A designed three-helix-and-strand handbook case: a minibinder on 6-carboxy-5,6,7,8-tetrahydropterin synthase

The target is 6-carboxy-5,6,7,8-tetrahydropterin synthase from a Bdellovibrionales bacterium, and the binder is a single chain of 72 residues. The surface it covers is mixed. Helices of the target offer a nonpolar patch of leucine, isoleucine, valine, proline and tryptophan side chains, interrupted by glutamates, a lysine and a threonine. Beside them, strands and loops present more nonpolar side chains along with glutamine, aspartate, arginine and exposed backbone. A binder here must fill the greasy patch and also answer the charges around it. All structures and binding outcomes below are computed, not measured.

Target sequence: MSFFVHLAKENFKFSCSHFTVLSENHAERLHGHNYEMRVTLKVSELNPDLGMAFDFNEIKPVIKNLCDVLDEKILLPQNSPYVDVGQTDRQIEVQFKDKHYSFPEEDCMILDIANVTSEELARWTAEELGKTLEQDSRVEKLKVTIQETRGQSVSFVLNL

Starting binder sequence: RREKLRDLLNFLLLYRIMTRQQRIGKAKDGGYFLSFVGRGFRFRFPTKEAAERFKERLEKDPKFFAYVLKNQ

Here is the predicted structure of the unmutated complex.
Amino acid sequence: MSFFVHLAKENFKFSCSHFTVLSENHAERLHGHNYEMRVTLKVSELNPDLGMAFDFNEIKPVIKNLCDVLDEKILLPQNSPYVDVGQTDRQIEVQFKDKHYSFPEEDCMILDIANVTSEELARWTAEELGKTLEQDSRVEKLKVTIQETRGQSVSFVLNL
Amino acid sequence: RREKLRDLLNFLLLYRIMTRQQRIGKAKDGGYFLSFVGRGFRFRFPTKEAAERFKERLEKDPKFFAYVLKNQ
Repeated sequence: MSFFVHLAKENFKFSCSHFTVLSENHAERLHGHNYEMRVTLKVSELNPDLGMAFDFNEIKPVIKNLCDVLDEKILLPQNSPYVDVGQTDRQIEVQFKDKHYSFPEEDCMILDIANVTSEELARWTAEELGKTLEQDSRVEKLKVTIQETRGQSVSFVLNL
Repeated sequence: RREKLRDLLNFLLLYRIMTRQQRIGKAKDGGYFLSFVGRGFRFRFPTKEAAERFKERLEKDPKFFAYVLKNQ
């Protein structure tokens, strides 16, 4: 029998800028989103000495820190077949067809994803949290939900 | 005790993410730099091989990483 631990706080959020590639010839204009992150853990057993599924004080700061890593960043896809991401001195150079952007390197995060979409962010964040949680055999599954402030959300479920 | 575990988990998350943001590039003066995308500091090296060795050490030694970042 399993327990579901739902972790949500007002500060599990980040604001970022990006554009999504829609086809080899078309991409969105650069724009921003305010995202919320919610995390659900499926836990197989309690700590027998404490009768608790998980100590929330241990994992909540990790979730917040993950949000902070993405907060106030221009998110860029490392693995895009259409977006070239490079660097000249202190600038990250981004090219899509005839569109060119140059951003200060401290304003960017280059993610190991093919496209900056809510689906890829949900997967990427779930995989990062999963690496932290894999050291606790009681955690069976992890679900990360990424929600825009306008009600759209995407979840990714990772088996641990 | 719980604070130390929490600090370790947060450090390991940051460590994994930051080591993947490392970039090596050629500096204008003919040397090489190692930078971290998302951060505003960098390290300089006379050769690409020296930069690569430093990058590999950061990726293999979390304590060295913590020391280097603390001194920035």

In the starting model, the binder's first helix lies along the target's helices. Leu5, Leu9, Leu13 and Ile17 supply nonpolar contacts, while Arg16 and Arg20 pair with the target's Glu128. The binder's strands and loops meet the target's strands, with Val37 against Ile92, Cys108 and Ile110, and Arg42 near Asp89, Arg90 and Glu105. Each design below is compared with the template, meaning the best design so far.

The first design carries L14F. Leu14 sits in helix 1 and only grazes the target's Asn65. Against the target, L14F is predicted to make for an unchanged binder, and the template stays. Phe14 has no lasting contact with the target. The original contact was so slight that its loss probably costs little.

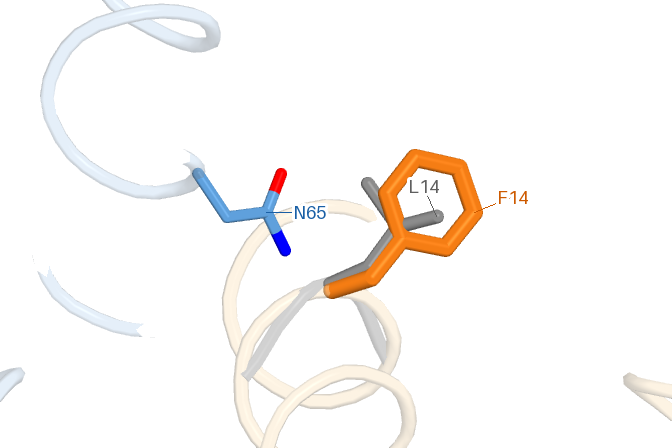
Close-up of L14F, with the old side chain in gray, the new one in orange and the target's Asn65 in blue. In every panel, a dashed line is a polar contact in that particular model; the discussion ignores those that don't recur across predictions.

The next design is R44K, in strand 3, where Arg44 has no lasting contact with the target. Set against the template, R44K is computed to be equivalent, so the template is kept. Lys44 also stays clear of the target. The replacement preserves the positive charge at a position away from the interface, which likely explains the flat result.

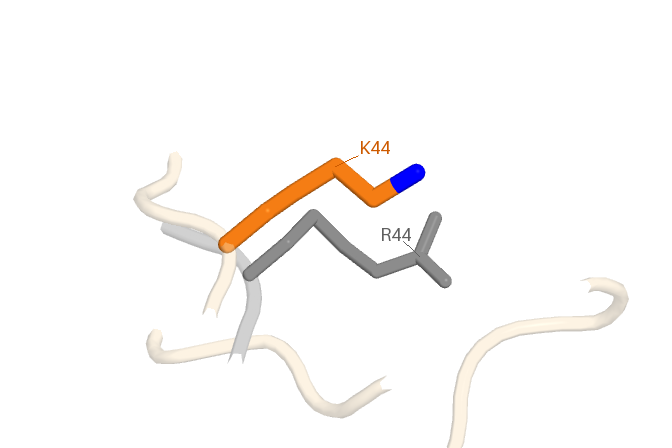
Close-up of R44K, with no target residue close enough to be drawn.

Three replacements come together in Q21P/F33Y/G38A. Gln21, in helix 1, lies against the target's Met109, and its side chain hydrogen-bonds to the backbone of Ile110. Phe33, in strand 2, rests on Gln87. Gly38, in a loop, forms backbone hydrogen bonds with Glu105 and Cys108. Applied to this binder, the set is predicted to be strongly detrimental to binding the target, and the template is unchanged. The model gives no reliable placement for the variant, so its new contacts cannot be read. Proline is a poor fit within a helix and may contribute, but the three effects are not separated.

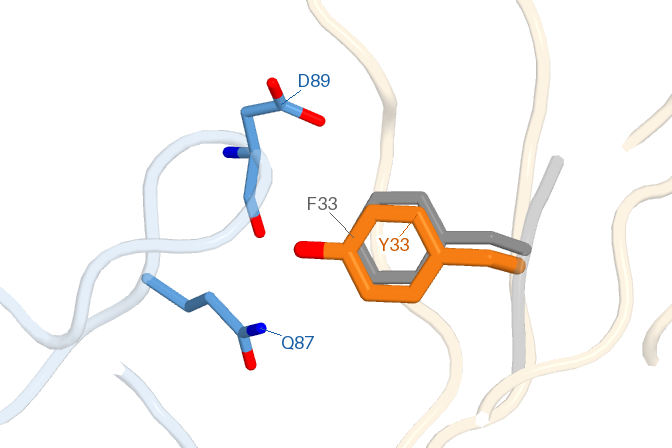
Close-up of F33Y, laid onto the earlier design's pose, near the target's Gln87 and Asp89.

G25A changes a glycine in strand 1 that makes no lasting contact with the target. The G25A variant is predicted to bind the target about as well as the template, which is retained. Ala25 now touches the target's Gln87, and Arg20 gains a salt bridge with Asp112. In exchange, Phe33 leaves Gln87, and Arg42 loses its hydrogen bond to the backbone of Asp89 and its salt bridge with Glu105. These gains and losses may roughly cancel.

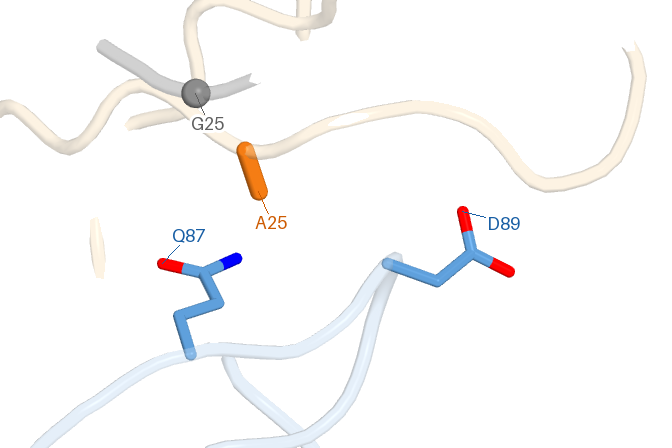
Close-up of G25A beside the target's Gln87 and Asp89.

The following design combines L13A/R23G/F33V. Leu13, in helix 1, is set against the target's Asn65, Leu66 and Glu128. Arg23, in strand 1, hydrogen-bonds to Gln78, and Phe33 covers Gln87. Against the target, this set is predicted to make for a far worse binder, and the template stands. The variant's pose is too uncertain to show which contacts survive. All three replacements shorten the side chain, so lost contact area is a likely factor, though no single one can be blamed.

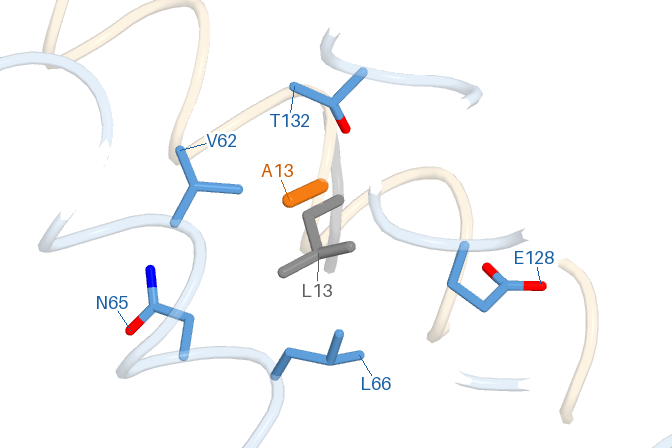
Close-up of L13A with the target's Val62, Asn65, Leu66, Glu128 and Thr132.

In R16W/R39V/F41Y, the first position matters most by contact count of kinds: Arg16, in helix 1, has a salt bridge with Glu128, hydrogen bonds to the backbone of Glu128 and to Thr132, and a contact with Lys131. Arg39, in a loop, brushes Glu105 and Glu106, and Phe41, in strand 3, brushes Glu105. Set against the template, the combination is computed to be far worse and is not carried forward. No dependable pose is available for the new side chains. Tryptophan cannot replace arginine's charge opposite Glu128, which may be part of the loss.

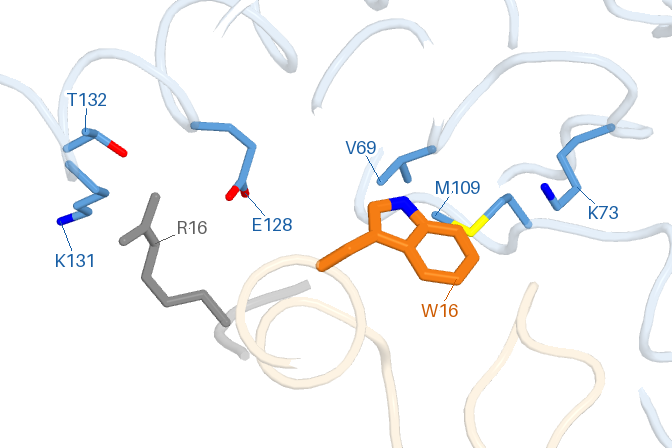
Close-up of R16W, laid onto the earlier design's pose, with the target's Val69, Lys73, Met109, Glu128, Lys131 and Thr132.

R20N/R23T/R42Y replaces three arginines. Arg20, in helix 1, forms a salt bridge with the target's Glu128; Arg23 hydrogen-bonds to Gln78; Arg42, in strand 3, bridges to Asp89 and Glu105 while lying against the like-charged Arg90. Applied to this binder, the set is predicted to be detrimental to binding the target, and the template remains. Asn20 has no lasting contact, Thr23 hydrogen-bonds to Gln87, and Tyr42 touches Asp89 and Arg90, with a hydrogen bond to Asp89. The loss of positive charge facing acidic residues is a reasonable explanation, but its source among the three is unresolved.

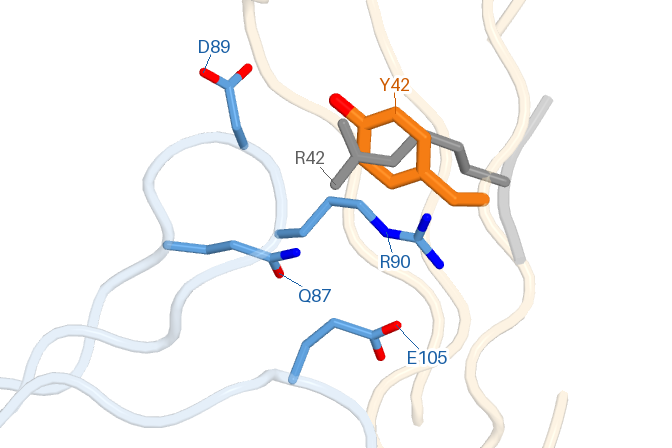
Close-up of R42Y with the target's Gln87, Asp89, Arg90 and Glu105.

L12H/L14M/R39F alters two helix 1 positions and one loop position. Leu12 has no lasting contact, Leu14 grazes Asn65, and Arg39 lightly meets Glu105 and Glu106. This variant is predicted to bind the target better, and it becomes the new template. His12 now touches Thr132, Met14 reaches Val69, and Phe39 lightly meets Met109. Asn10 gains a hydrogen bond to Asn65, although Arg16 loses its hydrogen bonds and Lys28 its contact with Asp89. Added contact from the new side chains may outweigh those losses; the share of each is unknown.

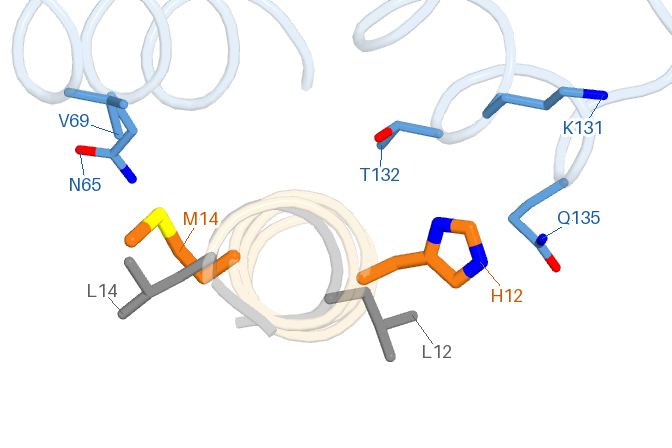
Close-up of L12H and L14M with the target's Asn65, Val69, Lys131, Thr132 and Gln135.

R2N lies in the loop before helix 1, where Arg2 in the current template only skims the target's Glu58. Against the target, R2N is predicted to make for an unchanged binder, and the template is kept. Asn2 makes similarly light contact with Asp55 and Glu58, while Leu13 loses its contact with Val62. The weak contact on both sides of the exchange suggests that this position carries little of the interface.

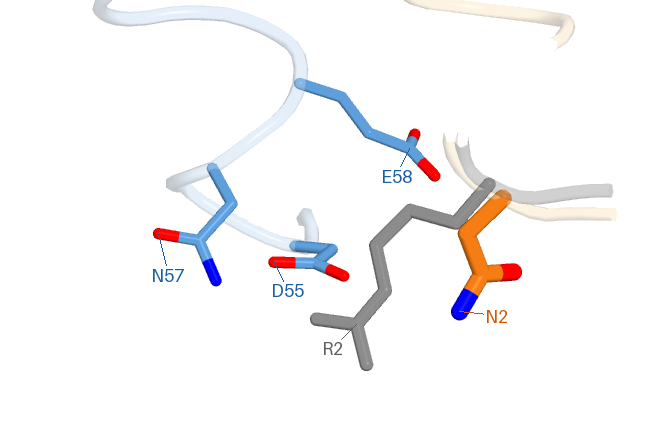
Close-up of R2N with the target's Asp55, Asn57 and Glu58.

L5V/H12W/R42V spans helix 1 and strand 3. Leu5 covers Glu58, His12 touches Thr132, and Arg42 has its polar links to Asp89 and Glu105 beside Arg90. Set against the template, the combination is computed to be equivalent and is not adopted. Val5 still meets Glu58, Trp12 has no lasting contact, and Val42 keeps only Arg90. Arg16 regains hydrogen bonds to Thr132 and to the backbone of Glu128, which may compensate for what is lost elsewhere.

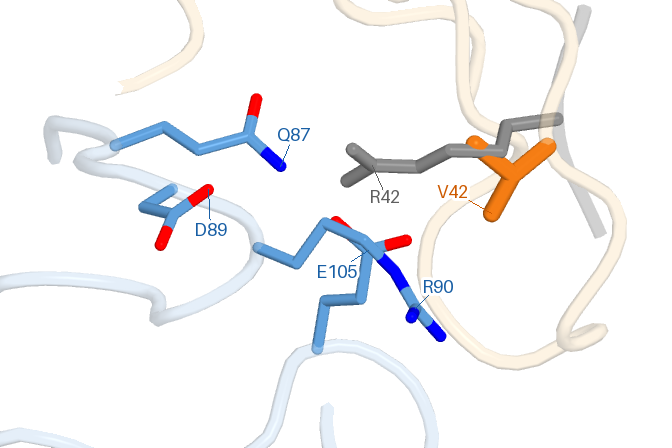
Close-up of R42V with the target's Gln87, Asp89, Arg90 and Glu105.

I17M/R20H/R23M changes two helix 1 positions and one in strand 1. Ile17 fits against Val69 and Trp124, Arg20 pairs with Glu128, and Arg23 hydrogen-bonds to Gln78. Applied to this binder, the set is predicted to be strongly detrimental to binding the target, so the template holds. Met17 keeps both contacts and adds Glu128, and Met23 meets Gly86, Gln87 and Ile110. His20, however, only grazes Glu128. The lost salt bridge is a plausible contributor, since the contacts at 17 and 23 are otherwise ample.

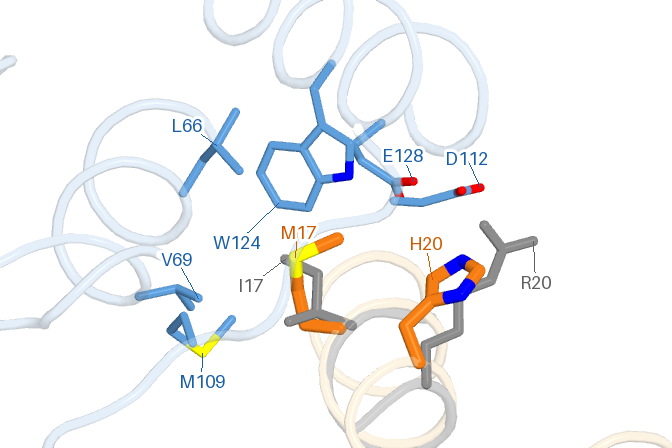
Close-up of I17M and R20H with the target's Leu66, Val69, Met109, Asp112, Trp124 and Glu128.

K4S/L8R/R20K pairs two positions without lasting target contact, Lys4 in the leading loop and Leu8 in helix 1, with Arg20, which bridges to Glu128. This variant is predicted to bind the target better, and it is carried forward as the template. Ser4 lightly meets Glu58, Arg8 still has no lasting contact, and Lys20 keeps the salt bridge with Glu128. Lys28 also regains contact with Asp89. Retaining positive charge at position 20 fits the result, but the contacts do not show which replacement brings the gain.

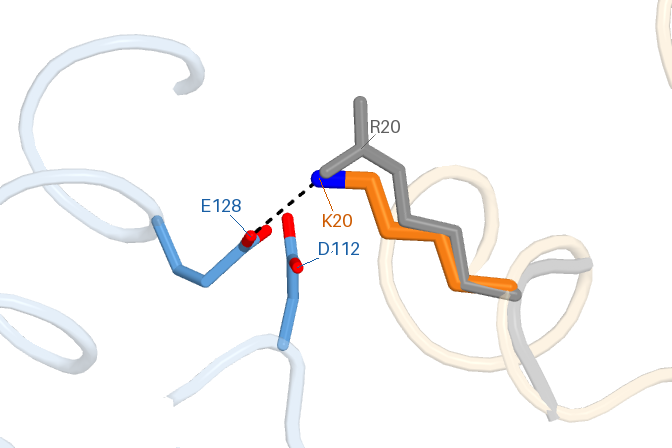
Close-up of R20K with the target's Asp112 and Glu128.

G25A returns, now on the newer template, where Gly25 again has no lasting contact. Against the target, G25A is this time predicted to make for a better binder, and it becomes the template. Ala25 touches Gln87, the backbones of Lys26 and Lys28 hydrogen-bond to Asp89, and Ser35 hydrogen-bonds to Gln87. Phe33 leaves Gln87, and Arg42 loses its links to Asp89. Alanine's extra methyl group probably helps by adding contact, but the earlier neutral result shows that the benefit depends on the surrounding sequence.

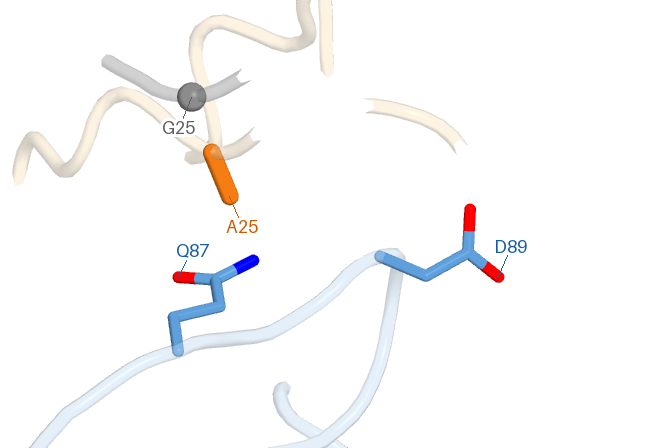
Close-up of G25A on the newer template, beside the target's Gln87 and Asp89.

L9A/S35I/V37T touches three contact positions. Leu9, in helix 1, covers Val62 and Thr132; Ser35, in strand 2, hydrogen-bonds to Gln87 and Glu105; Val37, in a loop, sits against Ile92, Cys108 and Ile110. Set against the template, the combination is computed to be far worse, and the template stays. Ala9 only grazes its former partners, Ile35 touches Gln87 and Glu105 without hydrogen bonds, and Thr37 keeps its nonpolar contacts and adds a hydrogen bond to Gln87. The smaller side chain at position 9 may be one cause among several.

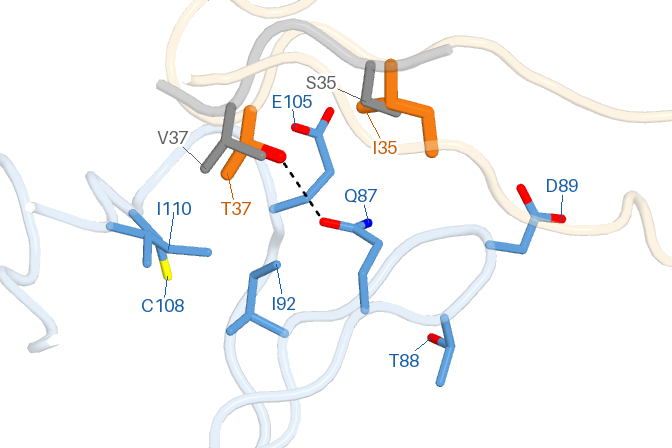
Close-up of V37T and S35I with the target's Gln87, Thr88, Asp89, Ile92, Glu105, Cys108 and Ile110.

L9N tests position 9 alone, where Leu9 covers Val62 and Thr132. Applied to this binder, L9N is predicted to be detrimental to binding the target, and the template is kept. Asn9 retains Thr132 but not Val62. Arg6 loses its contacts with Glu58, and Asn10 its contact with Val62. A polar side chain is likely a poor match for the nonpolar Val62.

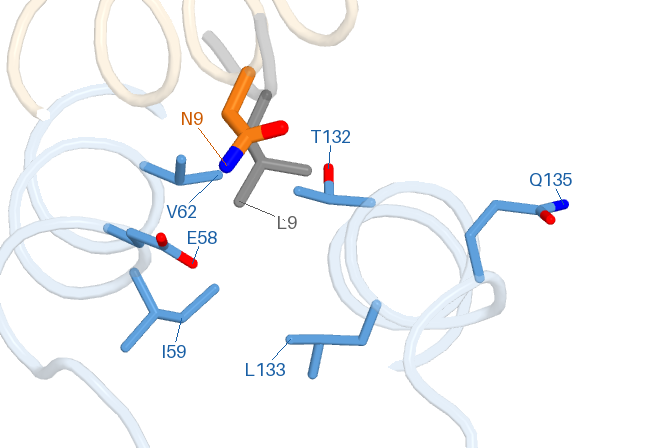
Close-up of L9N with the target's Glu58, Ile59, Val62, Thr132, Leu133 and Gln135.

K20M/R23V/K28H removes or weakens three positive charges. Lys20 bridges to Glu128, Arg23 hydrogen-bonds to Gln78 and touches Ile110, and Lys28, in a loop, meets Asp89 through both contact and a backbone hydrogen bond. This variant is predicted to bind the target far worse, and the template is unchanged. Its pose is too unsettled for new contacts to be assigned. Methionine cannot form the salt bridge with Glu128, which may contribute, though the three replacements are not separated.

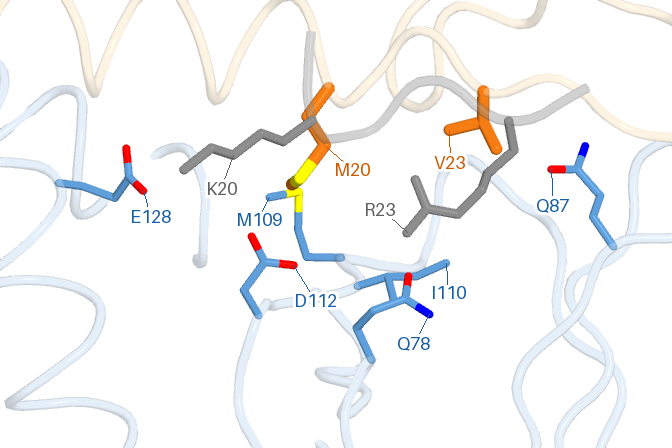
Close-up of R23V and K20M, laid onto the earlier design's pose, with the target's Gln78, Gln87, Met109, Ile110, Asp112 and Glu128.

Q21K is a single replacement in helix 1, where Gln21 rests on Met109 and hydrogen-bonds to the backbone of Ile110. Against the target, Q21K is predicted to make for a far worse binder, and the template remains. Lys21 keeps both contacts, so they do not explain the size of the drop. Around it, Lys20 comes close to the like-charged Lys131, Ile17 loses Trp124, and Ser35 loses its hydrogen bond to Gln87. The added positive charge may disturb its neighbors.

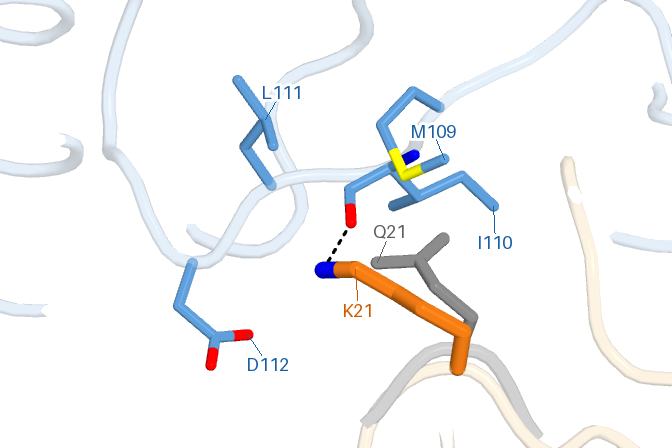
Close-up of Q21K with the target's Met109, Ile110, Leu111 and Asp112.

L9H/L13R/G38H places larger or more polar groups at three contact positions. Leu9 covers Val62 and Thr132, Leu13 meets Asn65, Leu66, Glu128 and Thr132, and Gly38 forms backbone hydrogen bonds with Glu105 and Cys108. Set against the template, the combination is computed to be far worse and is dropped. The new side chains have no trustworthy placement. Polar groups facing the nonpolar patch are a likely part of the problem, but the individual costs are unknown.

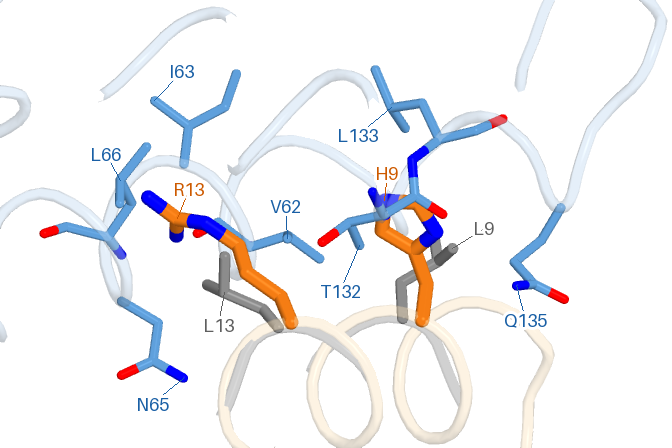
Close-up of L13R and L9H, laid onto the earlier design's pose, with the target's Val62, Ile63, Asn65, Leu66, Thr132, Leu133 and Gln135.

R42Y is tried alone in strand 3. Arg42 now bridges to Glu105 and Glu106 while lying against the like-charged Arg90. Applied to this binder, R42Y is predicted to be neutral for binding the target, and the template stays. Tyr42 touches only Arg90. Losing the salt bridges may be offset by removing the like charge near Arg90.

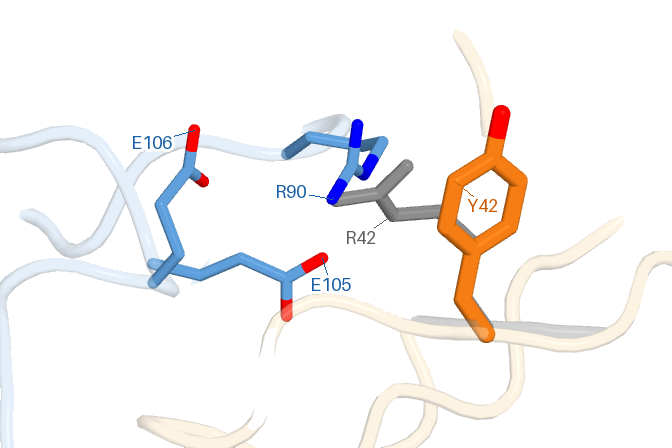
Close-up of R42Y with the target's Arg90, Glu105 and Glu106.

The best design overall is therefore the template that G25A completed. It combines L12H/L14M/R39F, K4S/L8R/R20K and G25A, and is predicted to bind far better than the starting design.

Best binder sequence: RRESLRDRLNFHLMYRIMTKQQRIAKAKDGGYFLSFVGFGFRFRFPTKEAAERFKERLEKDPKFFAYVLKNQ

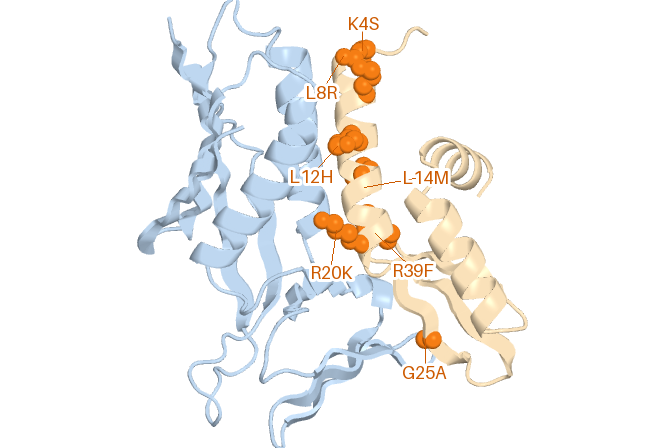
The whole complex, with the target in pale blue, the binder in pale orange and the side chains that differ from the start shown as orange spheres.

For this target, the predictions favor a helix with a nonpolar face. Position 9 has the clearest evidence: leucine suits Val62 and Thr132, and asparagine alone weakens predicted binding. Leu13 and Ile17 appear to serve the same patch, although their replacements were tested only in groups. At position 20, a positive charge opposite Glu128 is favored: lysine appears in an improved set, while asparagine, histidine and methionine appear only in weaker ones. Arg16 probably plays a similar role, with less evidence. Gln21 is best left alone, since lysine there is costly even with its direct contacts intact.

On the strand side, the predictions favor alanine at position 25 in the later sequence, and they suggest keeping Gly38, whose backbone meets Glu105 and Cys108. Ser35 and Val37 also make sound contacts, but their separate value is untested. Positions 2 and 42 look tolerant, so they offer room for change. The main things to avoid are polar groups against the nonpolar patch, loss of positive charge facing Glu128, and several simultaneous changes at contact positions, which make a failure hard to interpret.